# Fitting an antibody to the polar face of a ferredoxin subunit

A surface rich in charges and exposed backbone poses a chemical problem: its polar groups already have good partners in water, and a binder must compensate for the water it displaces. The target here, the vanillate O-demethylase ferredoxin subunit from Actinomycetes, offered such a surface, with lysines and acidic residues scattered among a few hydrophobic side chains. All structures and binding effects below came from computation rather than measurement.

Target sequence: MSLFGEPFTAKCLKSQKTVEVEEGQSLLQALLDAGIDMDYSCEGGVCGTCVVPLVSGEVDHQDEFLMDDEHETHMTTCVSRGIGEIEIDV

Starting antibody Fv: VH: EVKLHQSGAELVNPGASVKISCKAPGYTFTSITIEWVKQRPGHGLEWIGEIRLKSGKTNYNEKFKDKATFTADTSSNTAYMQLSSLTSDDSAVYYCAKLGFNYWGQGTTVTVSS VL: DIELTQSPSSMYASLGERVTITCKASQDIDKWLNWFQQKPGKSPKTLIYHASLLDDGVPSRFSGSGSGQDYSLIISSLEFEDMGIYYCLQSDEEPPTFGGGTKLELK

The predicted pose of the binder on its target:
């Protein structure tokens, strides 16, 4: 359990589902547990490479994978966390 | 664009059962959830429920809980819907789909004889 | 269940005309609304998801708008291939439910 991860909400616009991400739970795991149809790059839970399109909302980007300008339109799902509510195009 | 392929039309007697298949060729996702939709002429479209192919988890519209049963075969990437105790109200075109991703099967017409 | 009321139930329109189809939900559905097109003898096709987002490959003459209970599909300039039946779908509350459809015919 992560003592530093706050819960947040992810609206999955293509899948038509709202996913609640718990404290200590990664976005990646929450999406997989909810049955969100993720790209094959997310298979096996390879967090550093599982990137999703970010439509709106504030994200605490904790990755070392994406460039700064990519953070405006994308986020990684393992270590990065939304703040409050985000919308992702999955 | 991935398309879903359904089994062919069925003509069945009242009280019988029918099983419709839906094959999803080619994976582009870590898992796939298949939804089932009923269309009757003049009655529009009704969501029957869904199944996650890898886990077999199902979610049914309460209206269809005693009518439809979903199963899946993950090795062939195929979902199935069985309709039981058929009546004339079950005569319809049935689709499998992923509604938000524009994946639709071609439809399976079920005709329950009188 | 959430009821979706589409208006009109059918209409005639001319090529090049601006067409507006509405979908009213029985409660606030927070933009969880999709639009589908079904041509005769064919499966439905997704046009719009989440009220206003265009699906890939859908012509830019299609657009969606709305919030709360009131949603619209707009065809800015009607083309021959746009004939068919249009359905809305809400996914805010289970079970997802469809509107009754709007049949669009050319004059």
């Amino acid at each position: 359990m992560s003592l530093f991860g706050e819960p947040f909400t992810a609206k999955c616009l293509k899948s038509q589902k709202t996913v609640e991400v718990e404290e200590g739970q990664s976005l990646l795991q929450a999406l997989l547990d909810a049955g969100i149809d993720m790209d094959y790059s997310c298979e096996g839970g390879v967090c550093g490479t599982c990137v999703v399109p970010l439509v709106s909302g504030e994200v605490d980007h904790q990755d070392e994978f994406l460039m700064d300008d990519e953070h405006e339109t994308h986020m990684t799902t393992c270590v990065s966390r939304g703040i409050g509510e985000i919308e992702i195009d999955v | 664009e991935v398309k879903l392929h359904q089994s062919g039309a069925e003509l069945v007697n009242p009280g019988a059962s029918v099983k419709i298949s839906c094959k999803a060729p080619g994976y582009t996702f870590t898992s796939i959830t298949i939804e089932w939709v009923k269309q009757r002429p003049g009655h529009g479209l009704e969501w029957i429920g869904e199944i996650r192919l890898k886990s077999g988890k199902t979610n049914y519209n309460e209206k269809f809980k005693d009518k439809a049963t979903f199963t899946a075969d993950t090795s062939s990437n195929t979902a199935y819907m069985q309709l039981s105790s058929l009546t004339s109200d079950d005569s319809a075109v049935y689709y499998c789909a992923k509604l938000g991703f524009n994946y639709w099967g071609q439809g399976t017409t079920v005709t329950v004889s009188s | 269940d959430i009821e979706l009321t589409q208006s009109p139930s059918s209409m005639y329109a001319s090529l090049g005309e601006r067409v507006t189809i509405t979908c009213k939900a029985s409660q606030d559905i927070d933009k969880w609304l999709n639009w589908f097109q079904q041509k005769p003898g064919k499966s439905p096709k997704t046009l719009i998801y989440h009220a206003s987002l265009l699906d890939d490959g859908v012509p830019s003459r299609f657009s969606g708008s709305g919030s709360g209970q009131d949603y619209s599909l707009i065809i800015s300039s009607l083309e021959f291939e746009d004939m068919g039946i249009y359905y809305c779908l809400q996914s805010d509350e289970e079970p997802p439910t469809f509107g009754g459809g709007t049949k669009l015919e050319l004059k």

Antibody residues are marked HC (heavy chain) or LC (light chain), and unmarked residues belong to the target. Numbering runs sequentially along each chain.

In the starting model, the heavy chain lay around Asp37 and Met38, while the light chain covered the stretch from Lys11 to Gln16. Each variant was built from, and compared with, the best design so far.

## HC Leu99→Gln + LC Trp32→Leu + LC His50→Val

With these mutations in place, predicted binding fell sharply. In CDR-L1, LC Trp32 had covered Lys11, Cys12, Leu13 and Gln16. LC His50 had rested on Leu13, and HC Leu99 had grazed Gln16. The variant could not be placed reliably on the target. Losing broad ring surfaces may have mattered, but no mutation was isolated.

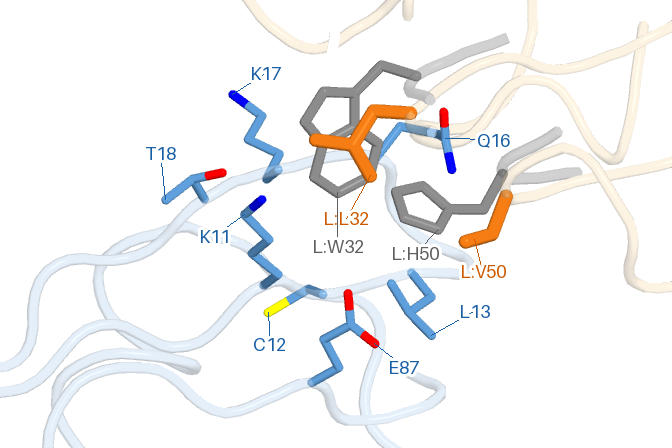
LC Trp32→Leu and LC His50→Val near Lys11, Leu13 and Gln16, with old side chains gray, new ones orange and target residues blue. These views use one predicted model apiece and draw its polar contacts as dashes; the text follows the consensus of the predictions, so the two can differ.

## HC Phe29→His + HC Gly100→Leu + LC Ser91→Gln

This variant's computed affinity came out far behind the starting design's. HC Phe29 had lain against Asp37 and Met38, HC Gly100 had brushed Lys14 and Gln16, and LC Ser91 had hydrogen-bonded to Gln16. No dependable binding arrangement emerged, leaving crowding by the larger side chains only a possibility.

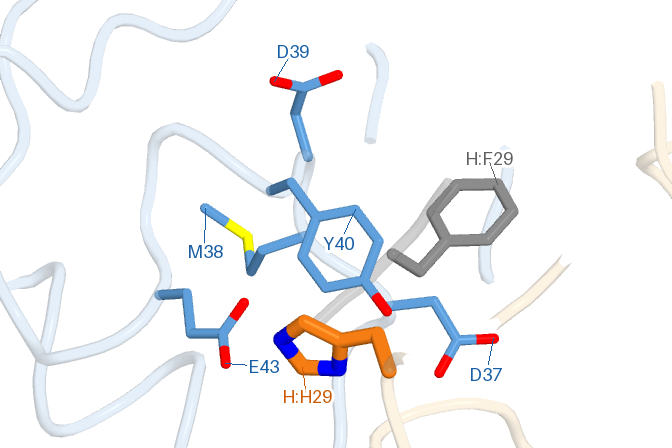
HC Phe29→His near Asp37 and Met38, with the variant laid onto the earlier design's pose.

## HC Ser31→Tyr + LC Ser91→His

Predicted affinity worsened with this pair. HC Ser31 had skimmed Gly35 and Asp37, whereas tyrosine reached Leu32. LC His91 touched Gln16 without serine's hydrogen bond. HC Phe29 also lost Met38, and HC Arg52 lost its bond to the Ala34 backbone, suggesting that the added bulk disturbed neighbors.

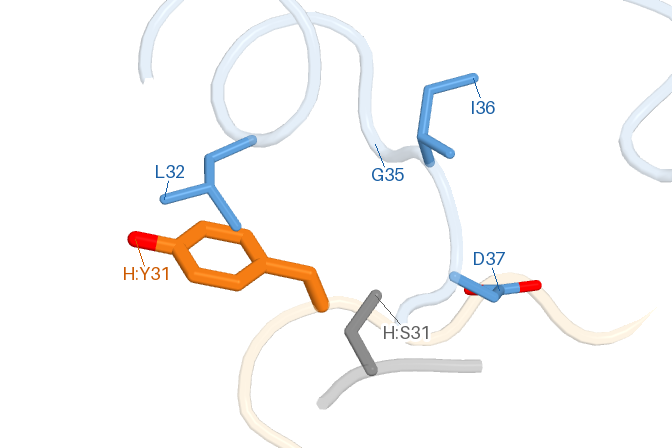
HC Ser31→Tyr near Leu32, Gly35 and Asp37.

## HC Ile32→Leu + LC His50→Tyr

With both mutations in place, modelled binding rose. In CDR-H1, HC Leu32 made a backbone hydrogen bond to Asp37, which isoleucine had only grazed. In CDR-L2, LC Tyr50 kept the Leu13 contact and added a hydrogen bond to Glu87. A ring tipped with a hydroxyl plausibly suited these hydrophobic and acidic neighbors. Both mutations were carried forward.

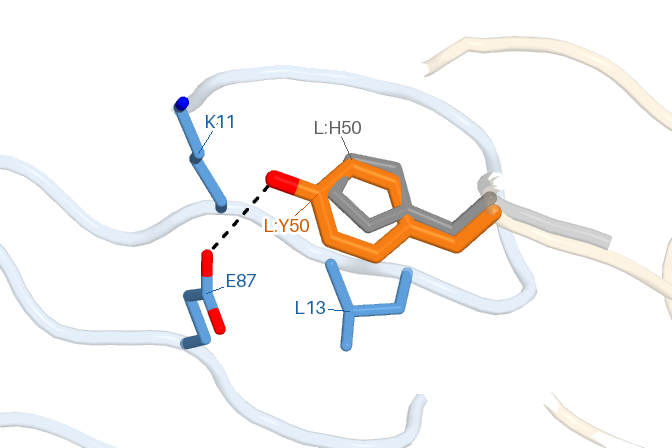
LC His50→Tyr near Leu13 and Glu87.

## HC Tyr27→Phe + HC Ser31→Tyr + LC Tyr50→Met

Against the best design so far, expected affinity came out far behind. HC position 27 lost its contact with Tyr40. HC Tyr31 reached Leu32 but gave up Gly35 and a backbone bond to Asp37, while LC Met50 kept Leu13 without Glu87. LC Asp30 also lost its salt bridge to Lys11, and LC Trp32 left Leu13.

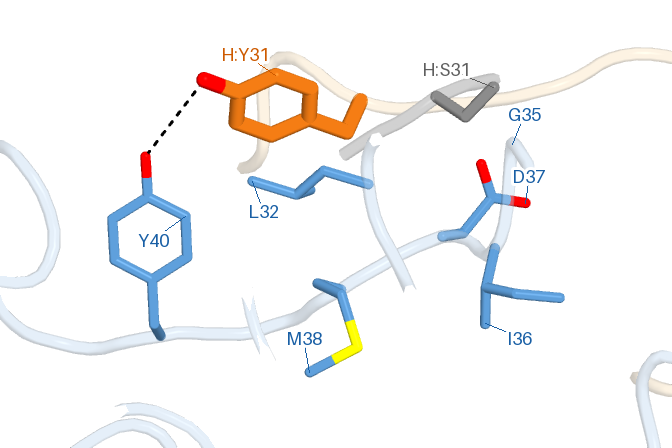
HC Ser31→Tyr near Leu32, Gly35 and Asp37.

## LC Asn34→Leu + LC Asp55→Glu + LC Ser91→Thr

Predicted affinity improved with this set. LC Leu34 and LC Thr91 rested against Gln16 without their predecessors' hydrogen bonds. LC Asp55 had by now no steady partner, but glutamate, one methylene longer, formed a salt bridge with Lys14. All three mutations were kept.

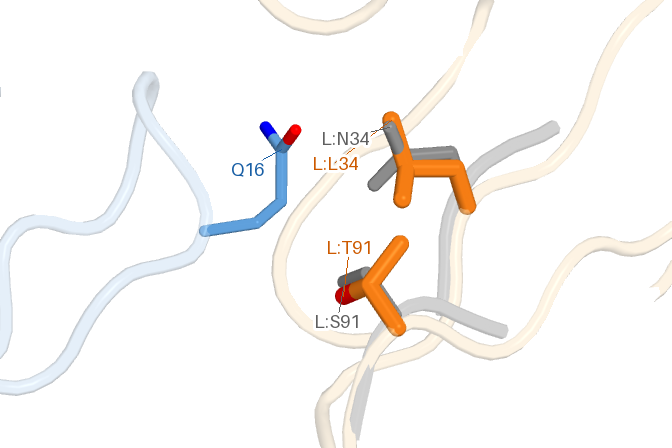
LC Ser91→Thr and LC Asn34→Leu beside Gln16.

## LC Leu34→Asn

With asparagine restored, computed binding fell. Both LC Asn34 and LC Thr91 now hydrogen-bonded to Gln16, yet leucine's nonpolar contact had served better. The bonds may not have repaid the cost of stripping water from these polar groups.

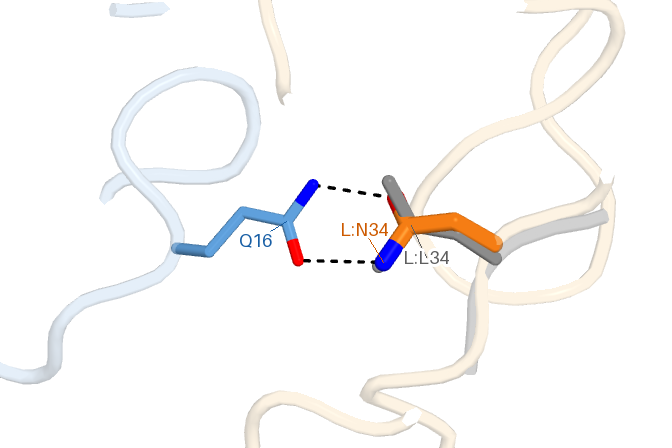
LC Leu34→Asn beside Gln16.

## LC Tyr50→Ser

The serine variant came out behind in predicted affinity. It hardly reached Leu13 and lost Glu87. A hydroxyl alone was apparently insufficient without the ring that extended its reach and covered the leucine.

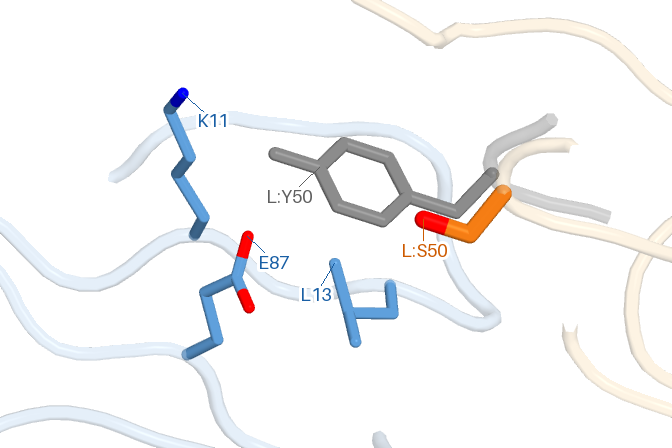
LC Tyr50→Ser near Leu13 and Glu87.

## HC Thr33→Asp

Modelled affinity worsened with this mutation. Aspartate gained a salt bridge with Lys17 but lost threonine's backbone hydrogen bond to Asp37. A negative charge so near Asp37 may have cost more than the bridge returned.

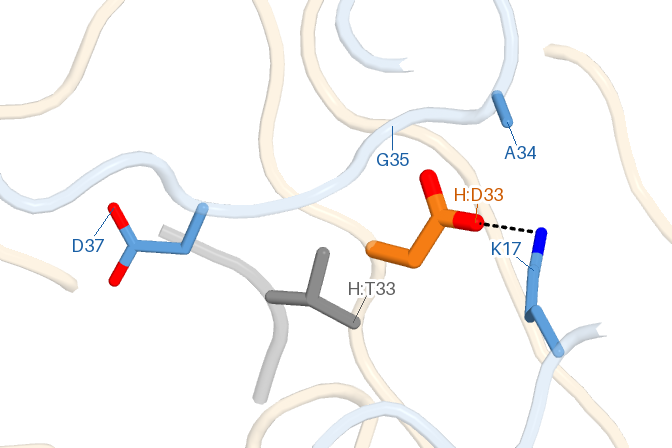
HC Thr33→Asp near Lys17 and Asp37.

## HC Phe101→Pro + LC Tyr50→Thr

With this pair in place, predicted binding fell steeply. In CDR-H3, HC Pro101 touched Asp37 instead of Lys14. LC Thr50 traded tyrosine's contacts for hydrogen bonds to the Leu13 backbone and Gln16, and LC Thr91 also bonded to Gln16. These bonds seemingly could not replace the aromatic rings, though proline may also have strained the loop.

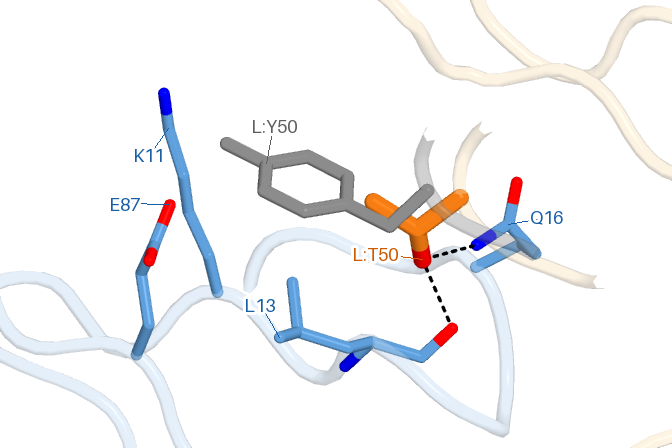
LC Tyr50→Thr near Leu13, Gln16 and Glu87.

## HC Thr33→Arg

The arginine variant's computed affinity came out ahead. It kept the backbone bond to Asp37, lay along Lys17 and hydrogen-bonded to the Ser15 backbone. Its reach apparently outweighed the repulsion from Lys17, so pairing charges by eye would have been misleading here. The mutation was carried forward.

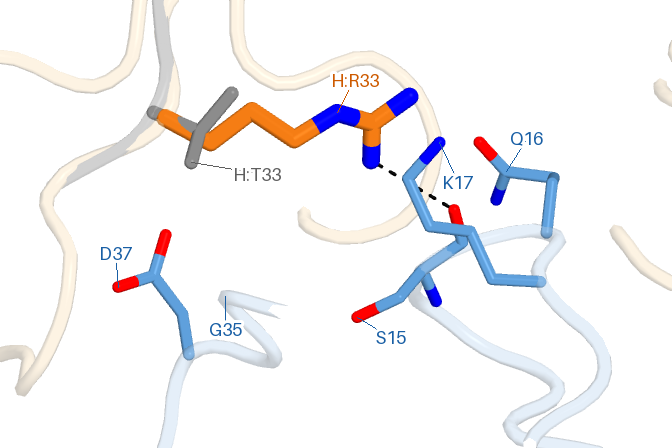
HC Thr33→Arg near Ser15, Lys17 and Asp37.

## HC Phe29→Tyr + LC Tyr49→Ala

Expected affinity worsened greatly with these mutations. The framework residue LC Tyr49 had covered Leu13 and Lys14 and hydrogen-bonded to Asp89, whereas alanine merely brushed Leu13 and Gln16. HC Tyr29 loosened phenylalanine's contact with Asp37, and HC Ser31 lost its backbone bond there. A new contact between LC Leu53 and Lys14 did not compensate.

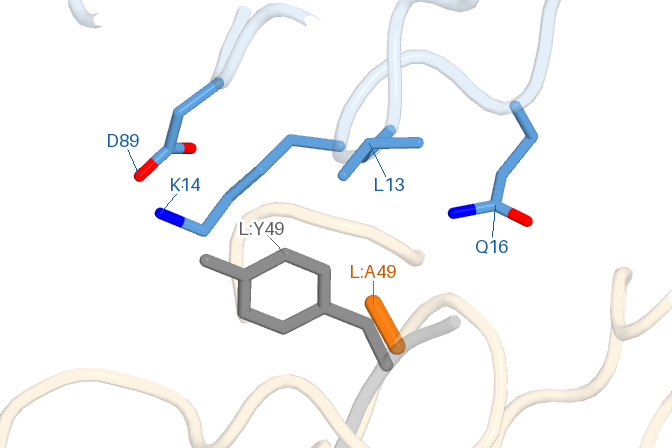
LC Tyr49→Ala near Leu13, Lys14 and Asp89.

## HC Leu32→Met

With methionine in place, predicted binding stayed about level. Both residues bonded to Asp37 through their backbone, which probably explained the tolerance. Leucine was retained.

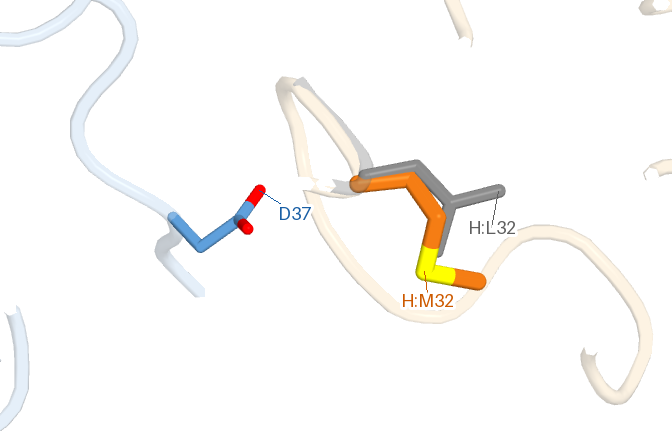
HC Leu32→Met beside Asp37.

## HC Gly100→Asn

This variant's modelled affinity came out far behind. Asparagine pressed against Lys14, which glycine had only skimmed, but HC Arg33 lost its bond to Ser15 and HC Glu50 lost a salt bridge with Lys17. As with the earlier leucine, there may have been too little room for a side chain.

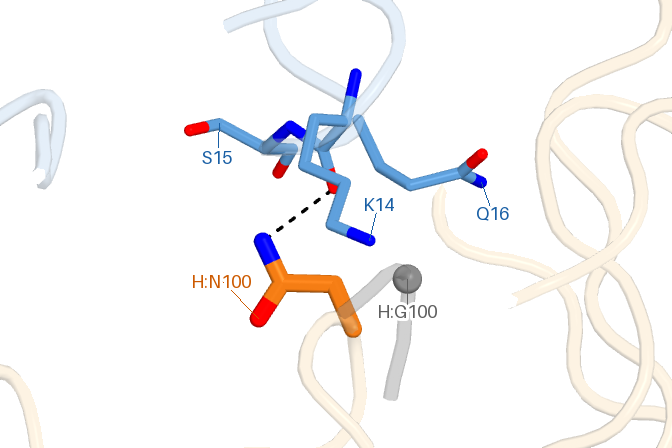
HC Gly100→Asn near Lys14, Ser15 and Gln16.

## LC Tyr49→Trp

Predicted affinity worsened drastically, and the complex could no longer be modelled with confidence. Tyrosine had fitted against Leu13, Lys14 and Asp89. Tryptophan is bulkier and lacks the hydroxyl, so aromatic character alone was probably not enough.

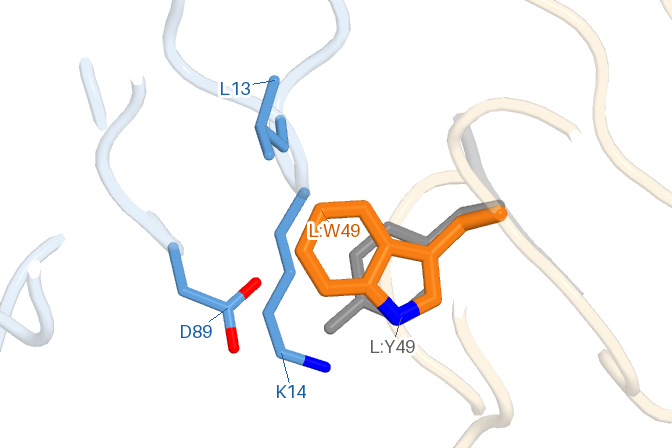
LC Tyr49→Trp near Leu13, Lys14 and Asp89, with the variant laid onto the earlier design's pose.

## LC Glu55→Gln

With glutamine in place, computed binding fell. The similarly sized but neutral side chain lost the Lys14 salt bridge, pointing to a role for charge. Farther away, HC Thr30 lost Leu32 and bonds to the Ile36 and Met38 backbone, while HC Arg33 and HC Leu99 gained contacts. The local change did not readily explain those shifts.

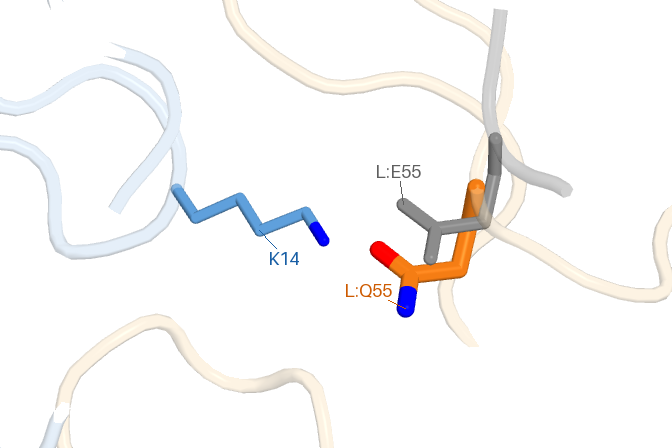
LC Glu55→Gln beside Lys14.

## HC Thr30→Asn + LC Leu34→Asn

This pair came out behind in predicted affinity. HC Thr30 had nestled among Leu32, Met38, Cys42 and Glu43, bonding to the Ile36 and Met38 backbone, but asparagine held no lasting contact. Hydrogen bonds to Gln16 returned, HC Arg33 switched from Ser15 to Ala34, and HC Ser31 lost its Asp37 bond. Since LC Leu34→Asn was unfavorable alone, the cost of replacing threonine remained uncertain.

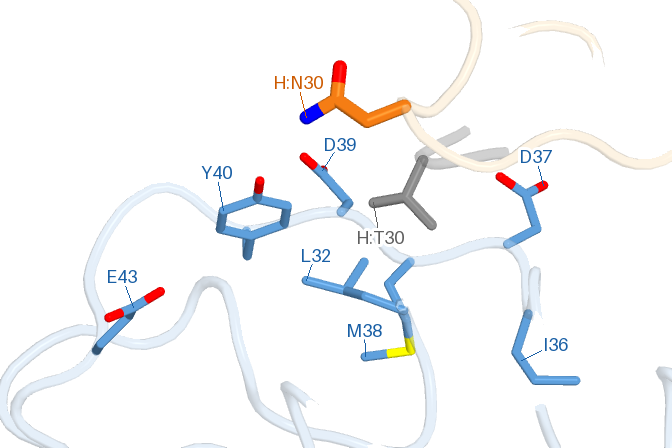
HC Thr30→Asn near Leu32, Ile36, Met38 and Glu43.

## HC Phe101→Ile + LC Leu34→Ile

Modelled affinity worsened with the isoleucines. They still touched Lys14 and Gln16, respectively, but the LC Glu55 salt bridge and the HC Ser31 bond to Asp37 disappeared. Branching close to the backbone may have altered the fit.

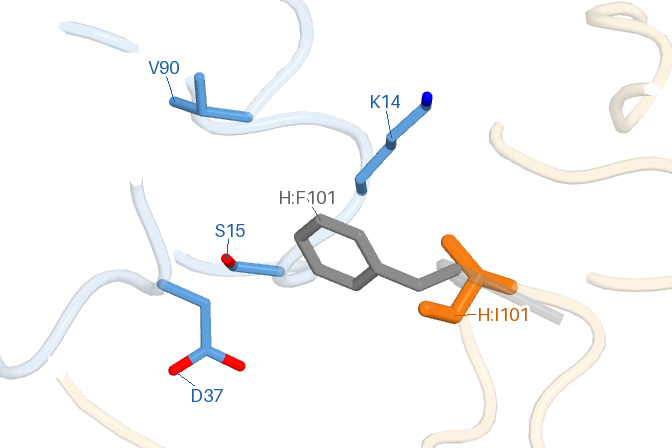
HC Phe101→Ile near Lys14 and Ser15.

## The final design and what the target wanted

The best design overall carried HC Ile32→Leu + HC Thr33→Arg + LC Asn34→Leu + LC His50→Tyr + LC Asp55→Glu + LC Ser91→Thr. Its interface was modelled with confidence, and its predicted binding far exceeded that of the start.

Final sequence: VH: EVKLHQSGAELVNPGASVKISCKAPGYTFTSLRIEWVKQRPGHGLEWIGEIRLKSGKTNYNEKFKDKATFTADTSSNTAYMQLSSLTSDDSAVYYCAKLGFNYWGQGTTVTVSS VL: DIELTQSPSSMYASLGERVTITCKASQDIDKWLLWFQQKPGKSPKTLIYYASLLEDGVPSRFSGSGSGQDYSLIISSLEFEDMGIYYCLQTDEEPPTFGGGTKLELK

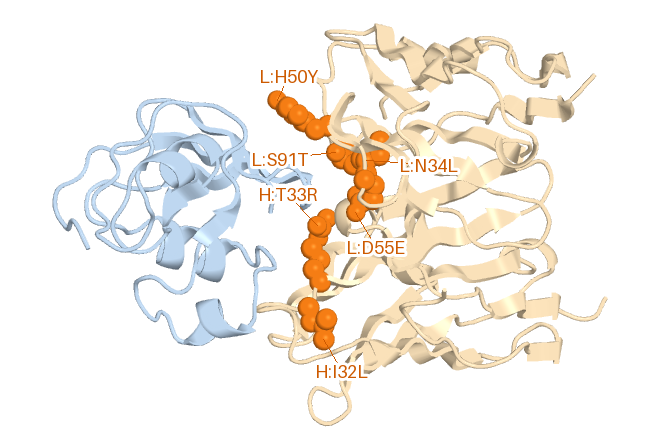
The whole final complex, with the target pale blue, the binder pale orange and side chains that differ from the start as orange spheres.

On the light chain, the predictions favored tyrosines at LC 49 and LC 50, covering Leu13 and bonding to Asp89 and Glu87. They also favored glutamate at LC 55 opposite Lys14, and leucine at LC 34 against Gln16. LC Trp32 and LC Asp30 held Lys11, although neither was tested alone.

On the heavy chain, the modelled interface rested on HC Thr30 beside Met38, backbone bonds from HC 31–33 to Asp37, and salt bridges from HC Lys98, HC Glu50 and HC Lys54 to Asp37, Lys17 and Glu43. The predictions favored arginine at HC 33 and glycine at HC 100, and accepted leucine or methionine at HC 32.

They argued against aspartate at HC 33, a side chain at HC 100, replacing either light-chain tyrosine and, less certainly, bulk at HC 31. Above all, they discouraged giving up a close fit merely to add hydrogen bonds.